# Fitting an antibody Fv to an HNH domain-containing protein

An arginine on a helix marks this site on an HNH domain-containing protein from Candidatus Edwardsbacteria. In the starting complex, it lies against a tyrosine of the antibody and hydrogen-bonds to the backbone of CDR-L3. All structures and binding changes described here are computed predictions, not experimental observations.

Target: MFFSEQTLKKAWARAEGKCESTKVVDGRKVPCSRGLHWDKHGMLHEPEGWLARHRVQLANGIIDIAANCEVVCRECHRQATLETG

Starting Fv: VH: EVQLQESGPSLVKPSQTLSLTCSVTGDSITSSEWSWIRKFPGNKLEYMGYISYNGKINYHPSLKSRISITRDTSKNQYYLQLNSVTTEDTATYYCARLSDPYWGQGTSVTVSS VL: DIVLTQSPATLSVTPGDSVSLSCRASQSVEDYLHWYQQKSHESPRLLIKYAKKLASGIPSRFSGSGSGTDFTLSINSVETEDFGMYFCQQSYSTPITFGGGTKLEIK

Predicted structure:
Amino acid sequence: MFFSEQTLKKAWARAEGKCESTKVVDGRKVPCSRGLHWDKHGMLHEPEGWLARHRVQLANGIIDIAANCEVVCRECHRQATLETG
Amino acid sequence: EVQLQESGPSLVKPSQTLSLTCSVTGDSITSSEWSWIRKFPGNKLEYMGYISYNGKINYHPSLKSRISITRDTSKNQYYLQLNSVTTEDTATYYCARLSDPYWGQGTSVTVSS
Amino acid sequence: DIVLTQSPATLSVTPGDSVSLSCRASQSVEDYLHWYQQKSHESPRLLIKYAKKLASGIPSRFSGSGSGTDFTLSINSVETEDFGMYFCQQSYSTPITFGGGTKLEIK
């Protein structure tokens, strides 16, 4: 129970069904843009699965707006996890 | 440290419902994916299904008519129900975190008259 | 369903031998292929994640290779604690599936 359905739908519309994370190519940040599927939210063991990641994480609550909701594919989520730990 | 522990009956009669509980400590069941796996006699593993952090469920197609995976987030537990069991459901049942896995010790379940 | 076919079914070796275990997928799983060891009366233990990455605490005599449909687990100089079952598992697409296993046993 992180983002509301309304926030998720707004973030999804902005993302146009694609991963919004970035990767570095030749010293520049570029969008990942992996194709995703709306109904596979939270299904990280599907090719088009995705999650809603917080851009800003509060200690005591949730910033429940689309600007704080990043639509991220499983591969970019996996890479971020490896970097932090 | 994440720890998982299965609990439930070790003997179930044919046609009954097998009910198991996985108790999770050291992690929240709303932050990861949680699964049930079983090992048959003869060392064959079957991935039965999982419940995702947002409550979405995936079941193995061969089981979807008889399986239910649910959770209680206030107790940090998730559950397996397998209806209409037969002797072919005799196995060791494991609960496991799916990504970066931790496994329970397993619980042996025999289906017999 | 993605079928994972492991070969050989049984591999009999002497400690100190080096071995390779095969896992073949019925369709590409990219690098979403993992290797587990399971000894008698124990839970499965992750050895290799994402085809090639050694899991935490696993001895370096274990290594993984491959991508797509053909994968190999290698054990350099088998030790007595290595005997048991080895399974590959794919997490590319649901249903998540395991291979049929390879039993590594002492000759």
């Amino acid at each position: 129970m992180f983002f509301s359905e309304q926030t998720l739908k707004k973030a999804w519309a902005r993302a146009e069904g694609k991963c919004e994370s970035t990767k570095v190519v030749d010293g520049r940040k570029v969008p990942c843009s992996r194709g995703l599927h709306w109904d596979k939210h939270g299904m990280l063991h599907e090719p088009e699965g995705w999650l809603a990641r917080h851009r800003v994480q509060l200690a005591n609550g949730i910033i429940d707006i689309a600007a704080n909701c990043e639509v991220v594919c499983r591969e970019c989520h996996r890479q971020a996890t490896l970097e932090t730990g | 440290e994440v720890q998982l522990q299965e609990s439930g009956p070790s003997l179930v009669k044919p046609s009954q419902t097998l009910s198991l509980t996985c108790s999770v400590t050291g992690d929240s069941i709303t932050s990861s994916e949680w699964s049930w796996i079983r090992k048959f006699p003869g060392n064959k593993l079957e991935y039965m299904g999982y419940i995702s952090y947002n409550g979405k469920i995936n079941y193995h197609p061969s089981l979807k008519s008889r399986i239910s995976i649910t959770r209680d987030t206030s107790k940090n537990q998730y559950y397996l129900q397998l209806n209409s069991v037969t002797t072919e459901d005799t196995a060791t049942y494991y609960c496991a975190r799916l990504s970066d896995p931790y496994w329970g010790q397993g619980t042996s379940v025999t289906v017999s008259s | 369903d993605i079928v994972l076919t492991q070969s050989p079914a049984t591999l009999s070796v002497t400690p100190g031998d080096s071995v390779s275990l095969s896992c073949r997928a019925s369709q590409s799983v990219e690098d979403y292929l993992h290797w587990y060891q399971q000894k008698s009366h124990e839970s499965p233990r992750l050895l290799i994640k994402y085809a090639k990455k050694l899991a935490s605490g696993i001895p370096s005599r274990f290594s993984g290779s491959g991508s797509g449909t053909d994968f190999t687990l290698s054990i350099n100089s088998v030790e007595t604690e290595d005997f048991g079952m080895y399974f590959c598992q794919q997490s590319y697409s649901t249903p998540i599936t395991f291979g049929g296993g390879t039993k590594l046993e002492i000759k």

Numbering is sequential along each chain. Antibody residues are marked VH or VL, and unmarked residues belong to the target.

The arginine is R74. With E75 and R78, it forms a charged helical surface facing VL. The site also includes a loop, where VH meets D39 and the stretch from H41 to H45, while CDR-L3 meets H45, E46 and P47.

## Round 1: VH S52A/Y53L

Were the starting binder to take on VH S52A/Y53L, the predicted result would be an improvement in binding. In CDR-H2, the serine hydrogen-bonds to the backbone of G42, and the tyrosine rests against that glycine. The new alanine only grazes G42, and the leucine only grazes L44. VH K56 loses its hydrogen bond to the H41 backbone, while VL E30 gains a salt bridge with R34.

The local losses do not explain the gain, although a shift that permits the salt bridge might. Both replacements are carried forward, and neither can be credited alone.

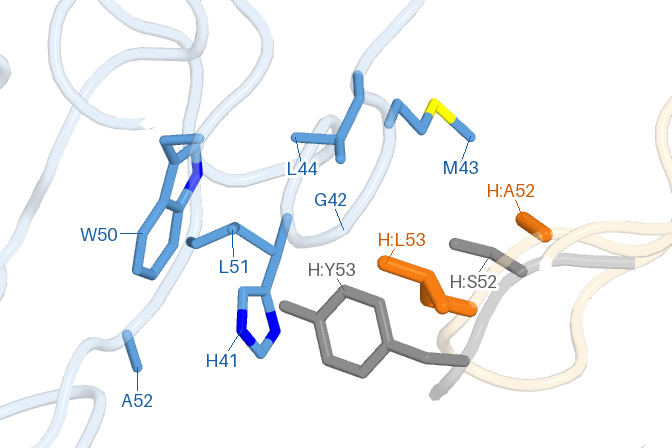
VH S52A/Y53L beside target H41, G42, M43 and L44, with old side chains gray, new ones orange and target residues blue. Here and below, any dashes link polar atoms that lie close in one sampled model; the description keeps to bonds found in a majority of the models.

## Round 2: VL Y92M

VL Y92M makes predicted binding far weaker than that of the best design so far. This CDR-L3 tyrosine lies against P47 while its backbone hydrogen-bonds to R74. Methionine keeps the bond but loses the proline contact. VH Y50 also leaves H45, although VH E33 gains a hydrogen bond to the L44 backbone. Aromatic rings stack well on proline, and a flexible chain is probably a poor substitute. The tyrosine stays.

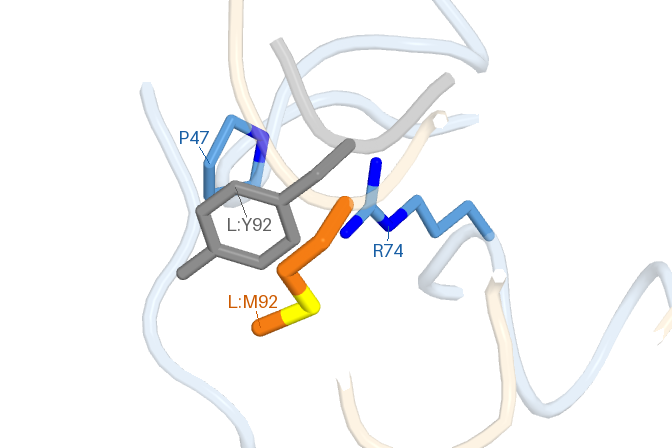
VL Y92M with target P47 and R74.

## Round 3: VL S91G

In the VL S91G variant, the binder's modelled hold on the target is essentially unchanged. This CDR-L3 position bonds to R74 through its backbone, and glycine does the same, which suggests that the serine hydroxyl contributes little. The replacement is not kept.

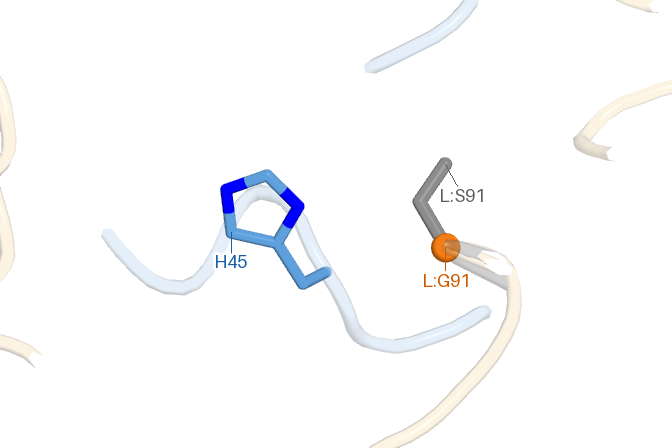
VL S91G near target H45.

## Round 4: VL Y92F/T94R

Following VL Y92F/T94R, the target is expected to be bound far worse than by the best design so far. The variant cannot be placed reliably on the target, so its contacts are unknown. Phenylalanine removes the hydroxyl from the ring beside P47. Arginine displaces a threonine that fits against E46, hydrogen-bonds to it and pairs backbone to backbone with H45. Arginine may be too bulky there despite its complementary charge, but either replacement could be responsible. Both are dropped.

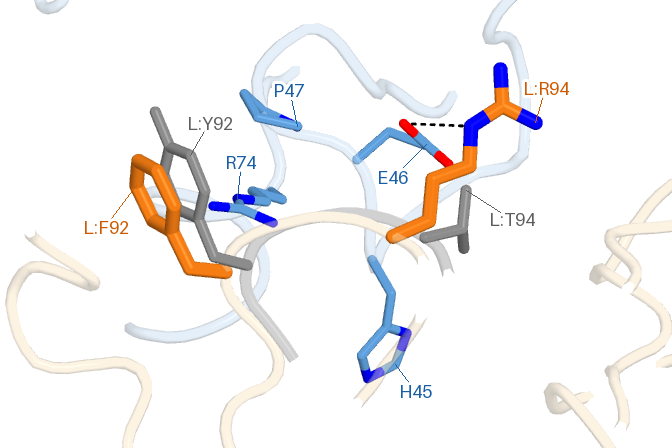
VL Y92F/T94R with target H45, E46, P47 and R74.

## Round 5: VL Y32M

Were the binder to take on VL Y32M, the computed result would be a loss of binding. This CDR-L1 tyrosine leans on R74 and hydrogen-bonds to E75. Methionine still meets R74 but has no hydroxyl for E75. The backbone bond from VL S91 to R74 also disappears, as does the close fit of VL T94 against E46, so the tyrosine may help to seat CDR-L3. It is retained.

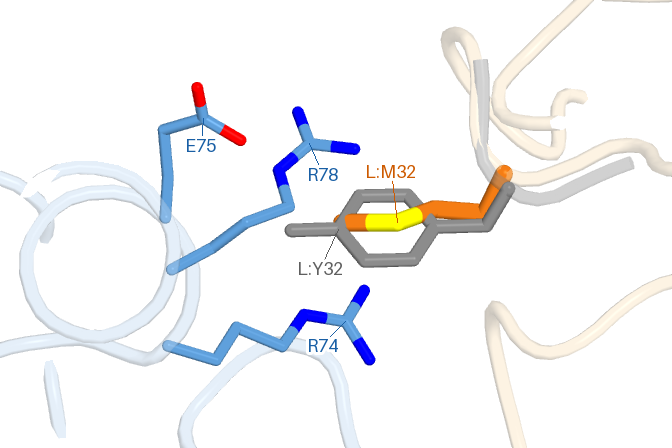
VL Y32M beside target R74, E75 and R78.

## Round 6: VL Y32Q

VL Y32Q makes modelled binding far weaker. Glutamine can donate hydrogen bonds, yet here it only brushes R74, E75 and R78, keeping neither of the tyrosine's interactions. Methionine's milder loss suggests that a close fit against R74 matters in itself. Glutamine is rejected.

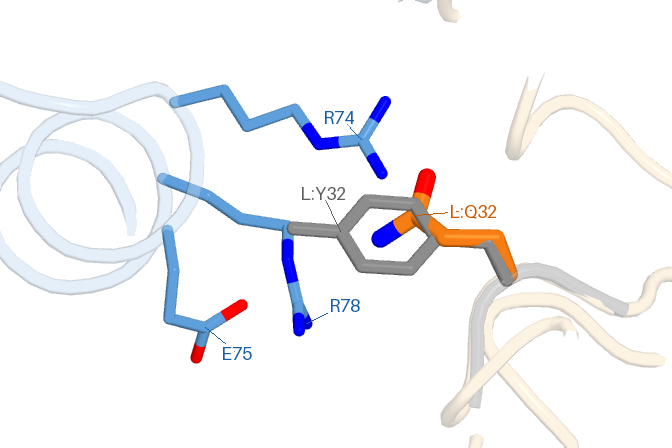
VL Y32Q beside target R74, E75 and R78.

## Round 7: VL Y92D

In the VL Y92D variant, the predicted hold on the target is far weaker. No dependable structure emerges to show what becomes of the contacts with P47 and R74. Short, charged aspartate offers no broad face to a proline, so the result is consistent with a need for the ring. The tyrosine again stays.

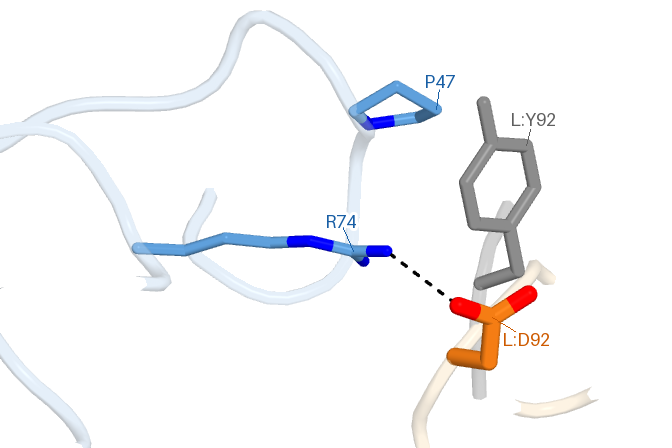
VL Y92D with target P47 and R74.

## Round 8: VL S93N/T94Y

Following VL S93N/T94Y, the target is predicted to be bound far worse than by the best design so far. Both original CDR-L3 residues hydrogen-bond to E46. Asparagine settles against P47 instead, and tyrosine only skims H45 and E46, without the backbone pairing to H45.

VH Y50 and VH L98 lose H45, and the R34 salt bridge breaks, while VH E33 now meets H45 and VH L53 meets G42. The larger pair appears to shift the whole interface, and it is discarded.

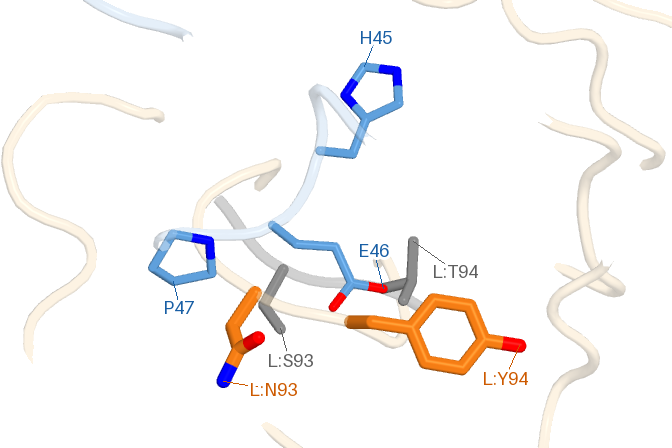
VL S93N/T94Y along target H45, E46 and P47.

## Round 9: VL Y50S

Were the binder to take on VL Y50S, a loss of binding would be expected. This CDR-L2 tyrosine lies against R78. Serine hydrogen-bonds to that arginine instead, and VL Y32 comes into contact with it. Apparently neither makes up for a ring at this position, so the tyrosine is kept.

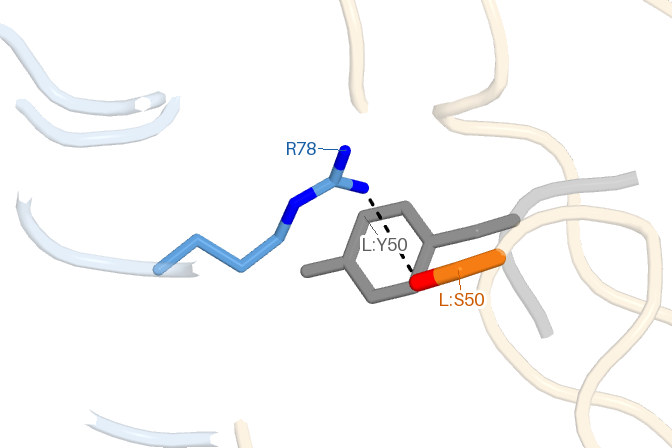
VL Y50S next to target R78.

## Round 10: VL D31Q/Y32E

VL D31Q/Y32E makes computed binding far weaker. In CDR-L1, glutamine removes a negative charge near E75, but it forfeits the salt bridge with R78 and finds no lasting partner. Glutamate stays against R74 and forms a salt bridge with it, while the hydrogen bond to E75 is lost. The backbone bond of VL S91 moves from R74 to H45. The new ion pair seems not to repay these losses, and neither replacement is kept.

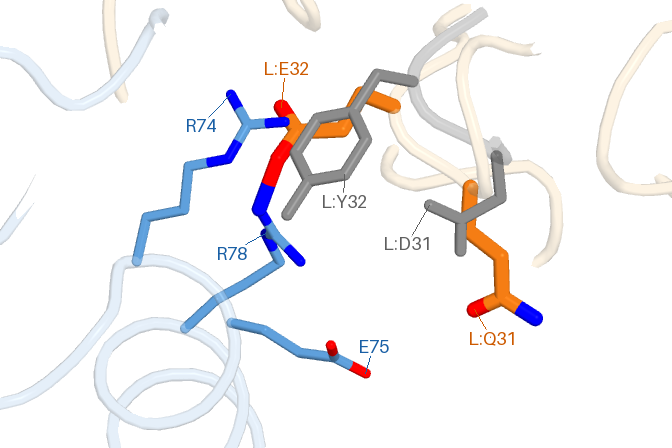
VL D31Q/Y32E with target R74, E75 and R78.

## Round 11: VL S93L

In the VL S93L variant, the modelled hold on the target is far weaker. Leucine cannot supply serine's hydrogen bond to E46 and lies against P47, as asparagine does in round 8. VH L98 leaves H45, and VL E30 trades its R34 salt bridge for a place near the similarly charged E75.

VH T30 now meets F2, VL Y32 meets R78 and VL D31 moves clear of E75, but these changes do not compensate. The hydrogen bond to E46 probably helps to align the interface, and serine stays.

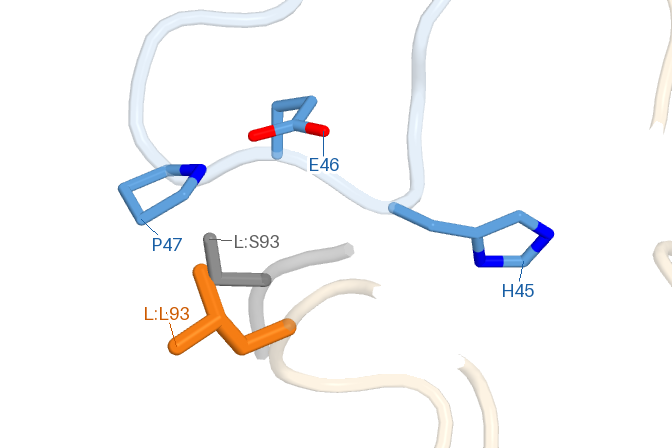
VL S93L along target H45, E46 and P47.

## Round 12: VL S91K

Following VL S91K, the target is predicted to be bound better than by the best design so far. Lysine preserves the backbone bond to R74, and VH K56 regains its hydrogen bond to the H41 backbone. The lysine side chain makes no new target contact, so any benefit may be indirect. The replacement is carried forward.

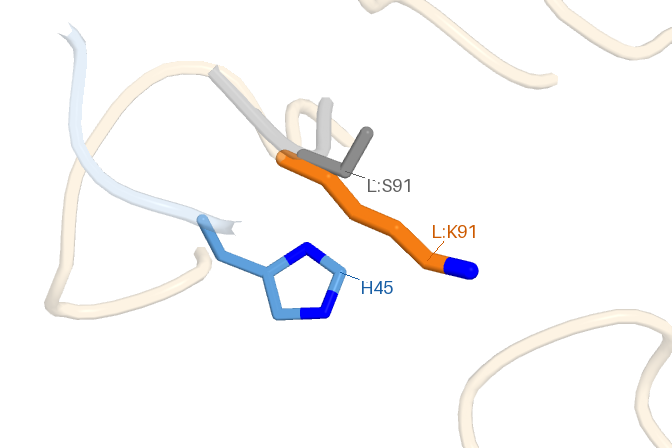
VL S91K near target H45.

## Round 13: VH N58D

Were the binder to take on VH N58D, the computed result would be an improvement in binding. This CDR-H2 asparagine makes only glancing contact with M43 and E46. Aspartate puts a negative charge near E46, which is ordinarily unfavorable and does not explain the gain. However, VH Y50 now rests against M43, and that nonpolar contact may outweigh the repulsion. Aspartate joins the best design so far.

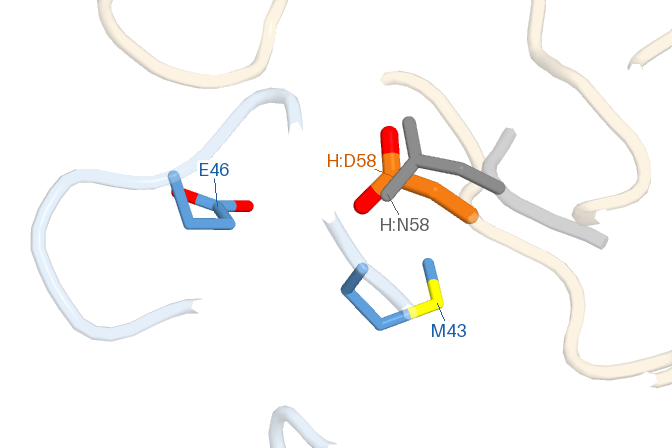
VH N58D with target M43 and E46.

## Round 14: VH Y50E/VL Y50F

VH Y50E/VL Y50F makes predicted binding far weaker. In VL, phenylalanine keeps the contact with R78. In VH, the CDR-H2 tyrosine covers M43 and H45, whereas glutamate scarcely reaches H45.

VH L98 also loses H45, and the hydrogen bonds from VH K56 to H41 and from VL S93 to E46 break. VH L53 gains contact with F2, and new hydrogen bonds join VH N54 to H41 and the VL T94 backbone to E46. Losing the VH ring is the likelier cause, though it is not tested alone. Both replacements are dropped.

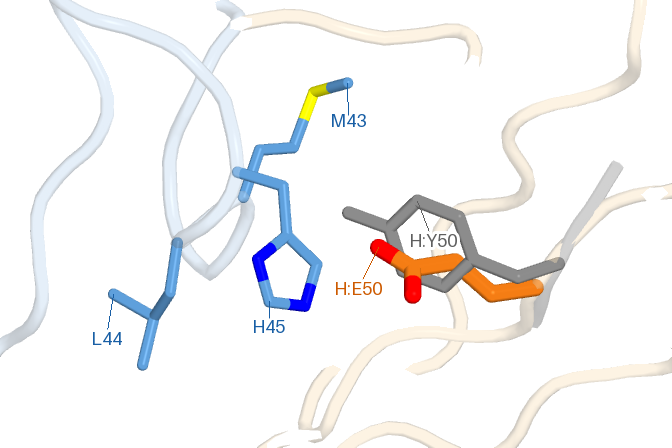
VH Y50E beside target M43, L44 and H45.

## Round 15: VL K53Q

In the VL K53Q variant, the predicted hold on the target is about the same. Glutamine removes a positive CDR-L2 charge near R78 and makes no stable contact of its own, which suggests that the repulsion costs little. Lysine stays.

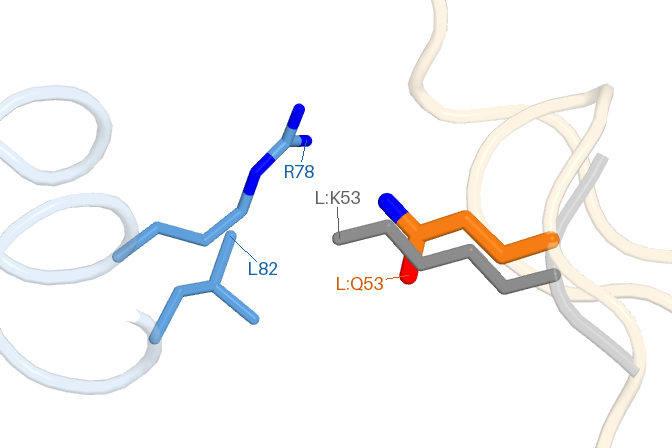
VL K53Q near target R78 and L82.

## The resulting design

The best design overall carries VH S52A/Y53L/N58D and VL S91K. It is predicted to bind far better than the starting Fv, and its interface is modelled with confidence.

Final Fv: VH: EVQLQESGPSLVKPSQTLSLTCSVTGDSITSSEWSWIRKFPGNKLEYMGYIALNGKIDYHPSLKSRISITRDTSKNQYYLQLNSVTTEDTATYYCARLSDPYWGQGTSVTVSS VL: DIVLTQSPATLSVTPGDSVSLSCRASQSVEDYLHWYQQKSHESPRLLIKYAKKLASGIPSRFSGSGSGTDFTLSINSVETEDFGMYFCQQKYSTPITFGGGTKLEIK

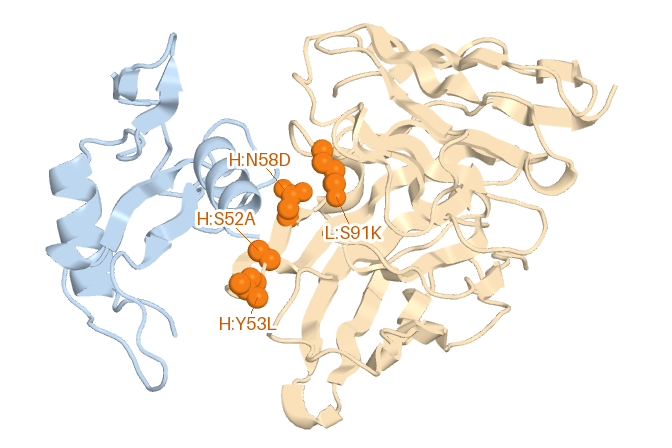
The final complex, with the target pale blue, the binder pale orange and side chains that differ from the start as orange spheres.

## What this target wants from a binder

Along the helix, the predictions favor aromatic rings against the arginines: VL Y32 on R74, with a hydroxyl for E75, and VL Y50 on R78. Acidic VL D31 and VL E30 pair with R78 and the loop residue R34, respectively. R74 also bonds to the backbone at VL positions 91 and 92, where lysine and tyrosine fare best of the residues tried.

Along the loop, they favor VL Y92 against P47 and small hydroxyl side chains, VL S93 and VL T94, at E46. VH Y50 and VH L98 give H45 nonpolar surfaces, VH E33 hydrogen-bonds to it, and VH N54 and VH K56 hold the loop's backbone. CDR-H2 also does better with the VH A52/L53 pair and with VH D58.

The changes to avoid are nonaromatic replacements of the contacting tyrosines and larger side chains at the two VL positions facing E46. Charge alone is a poor guide here, because a new salt bridge can accompany weaker predicted binding, and a nearby like charge can accompany stronger.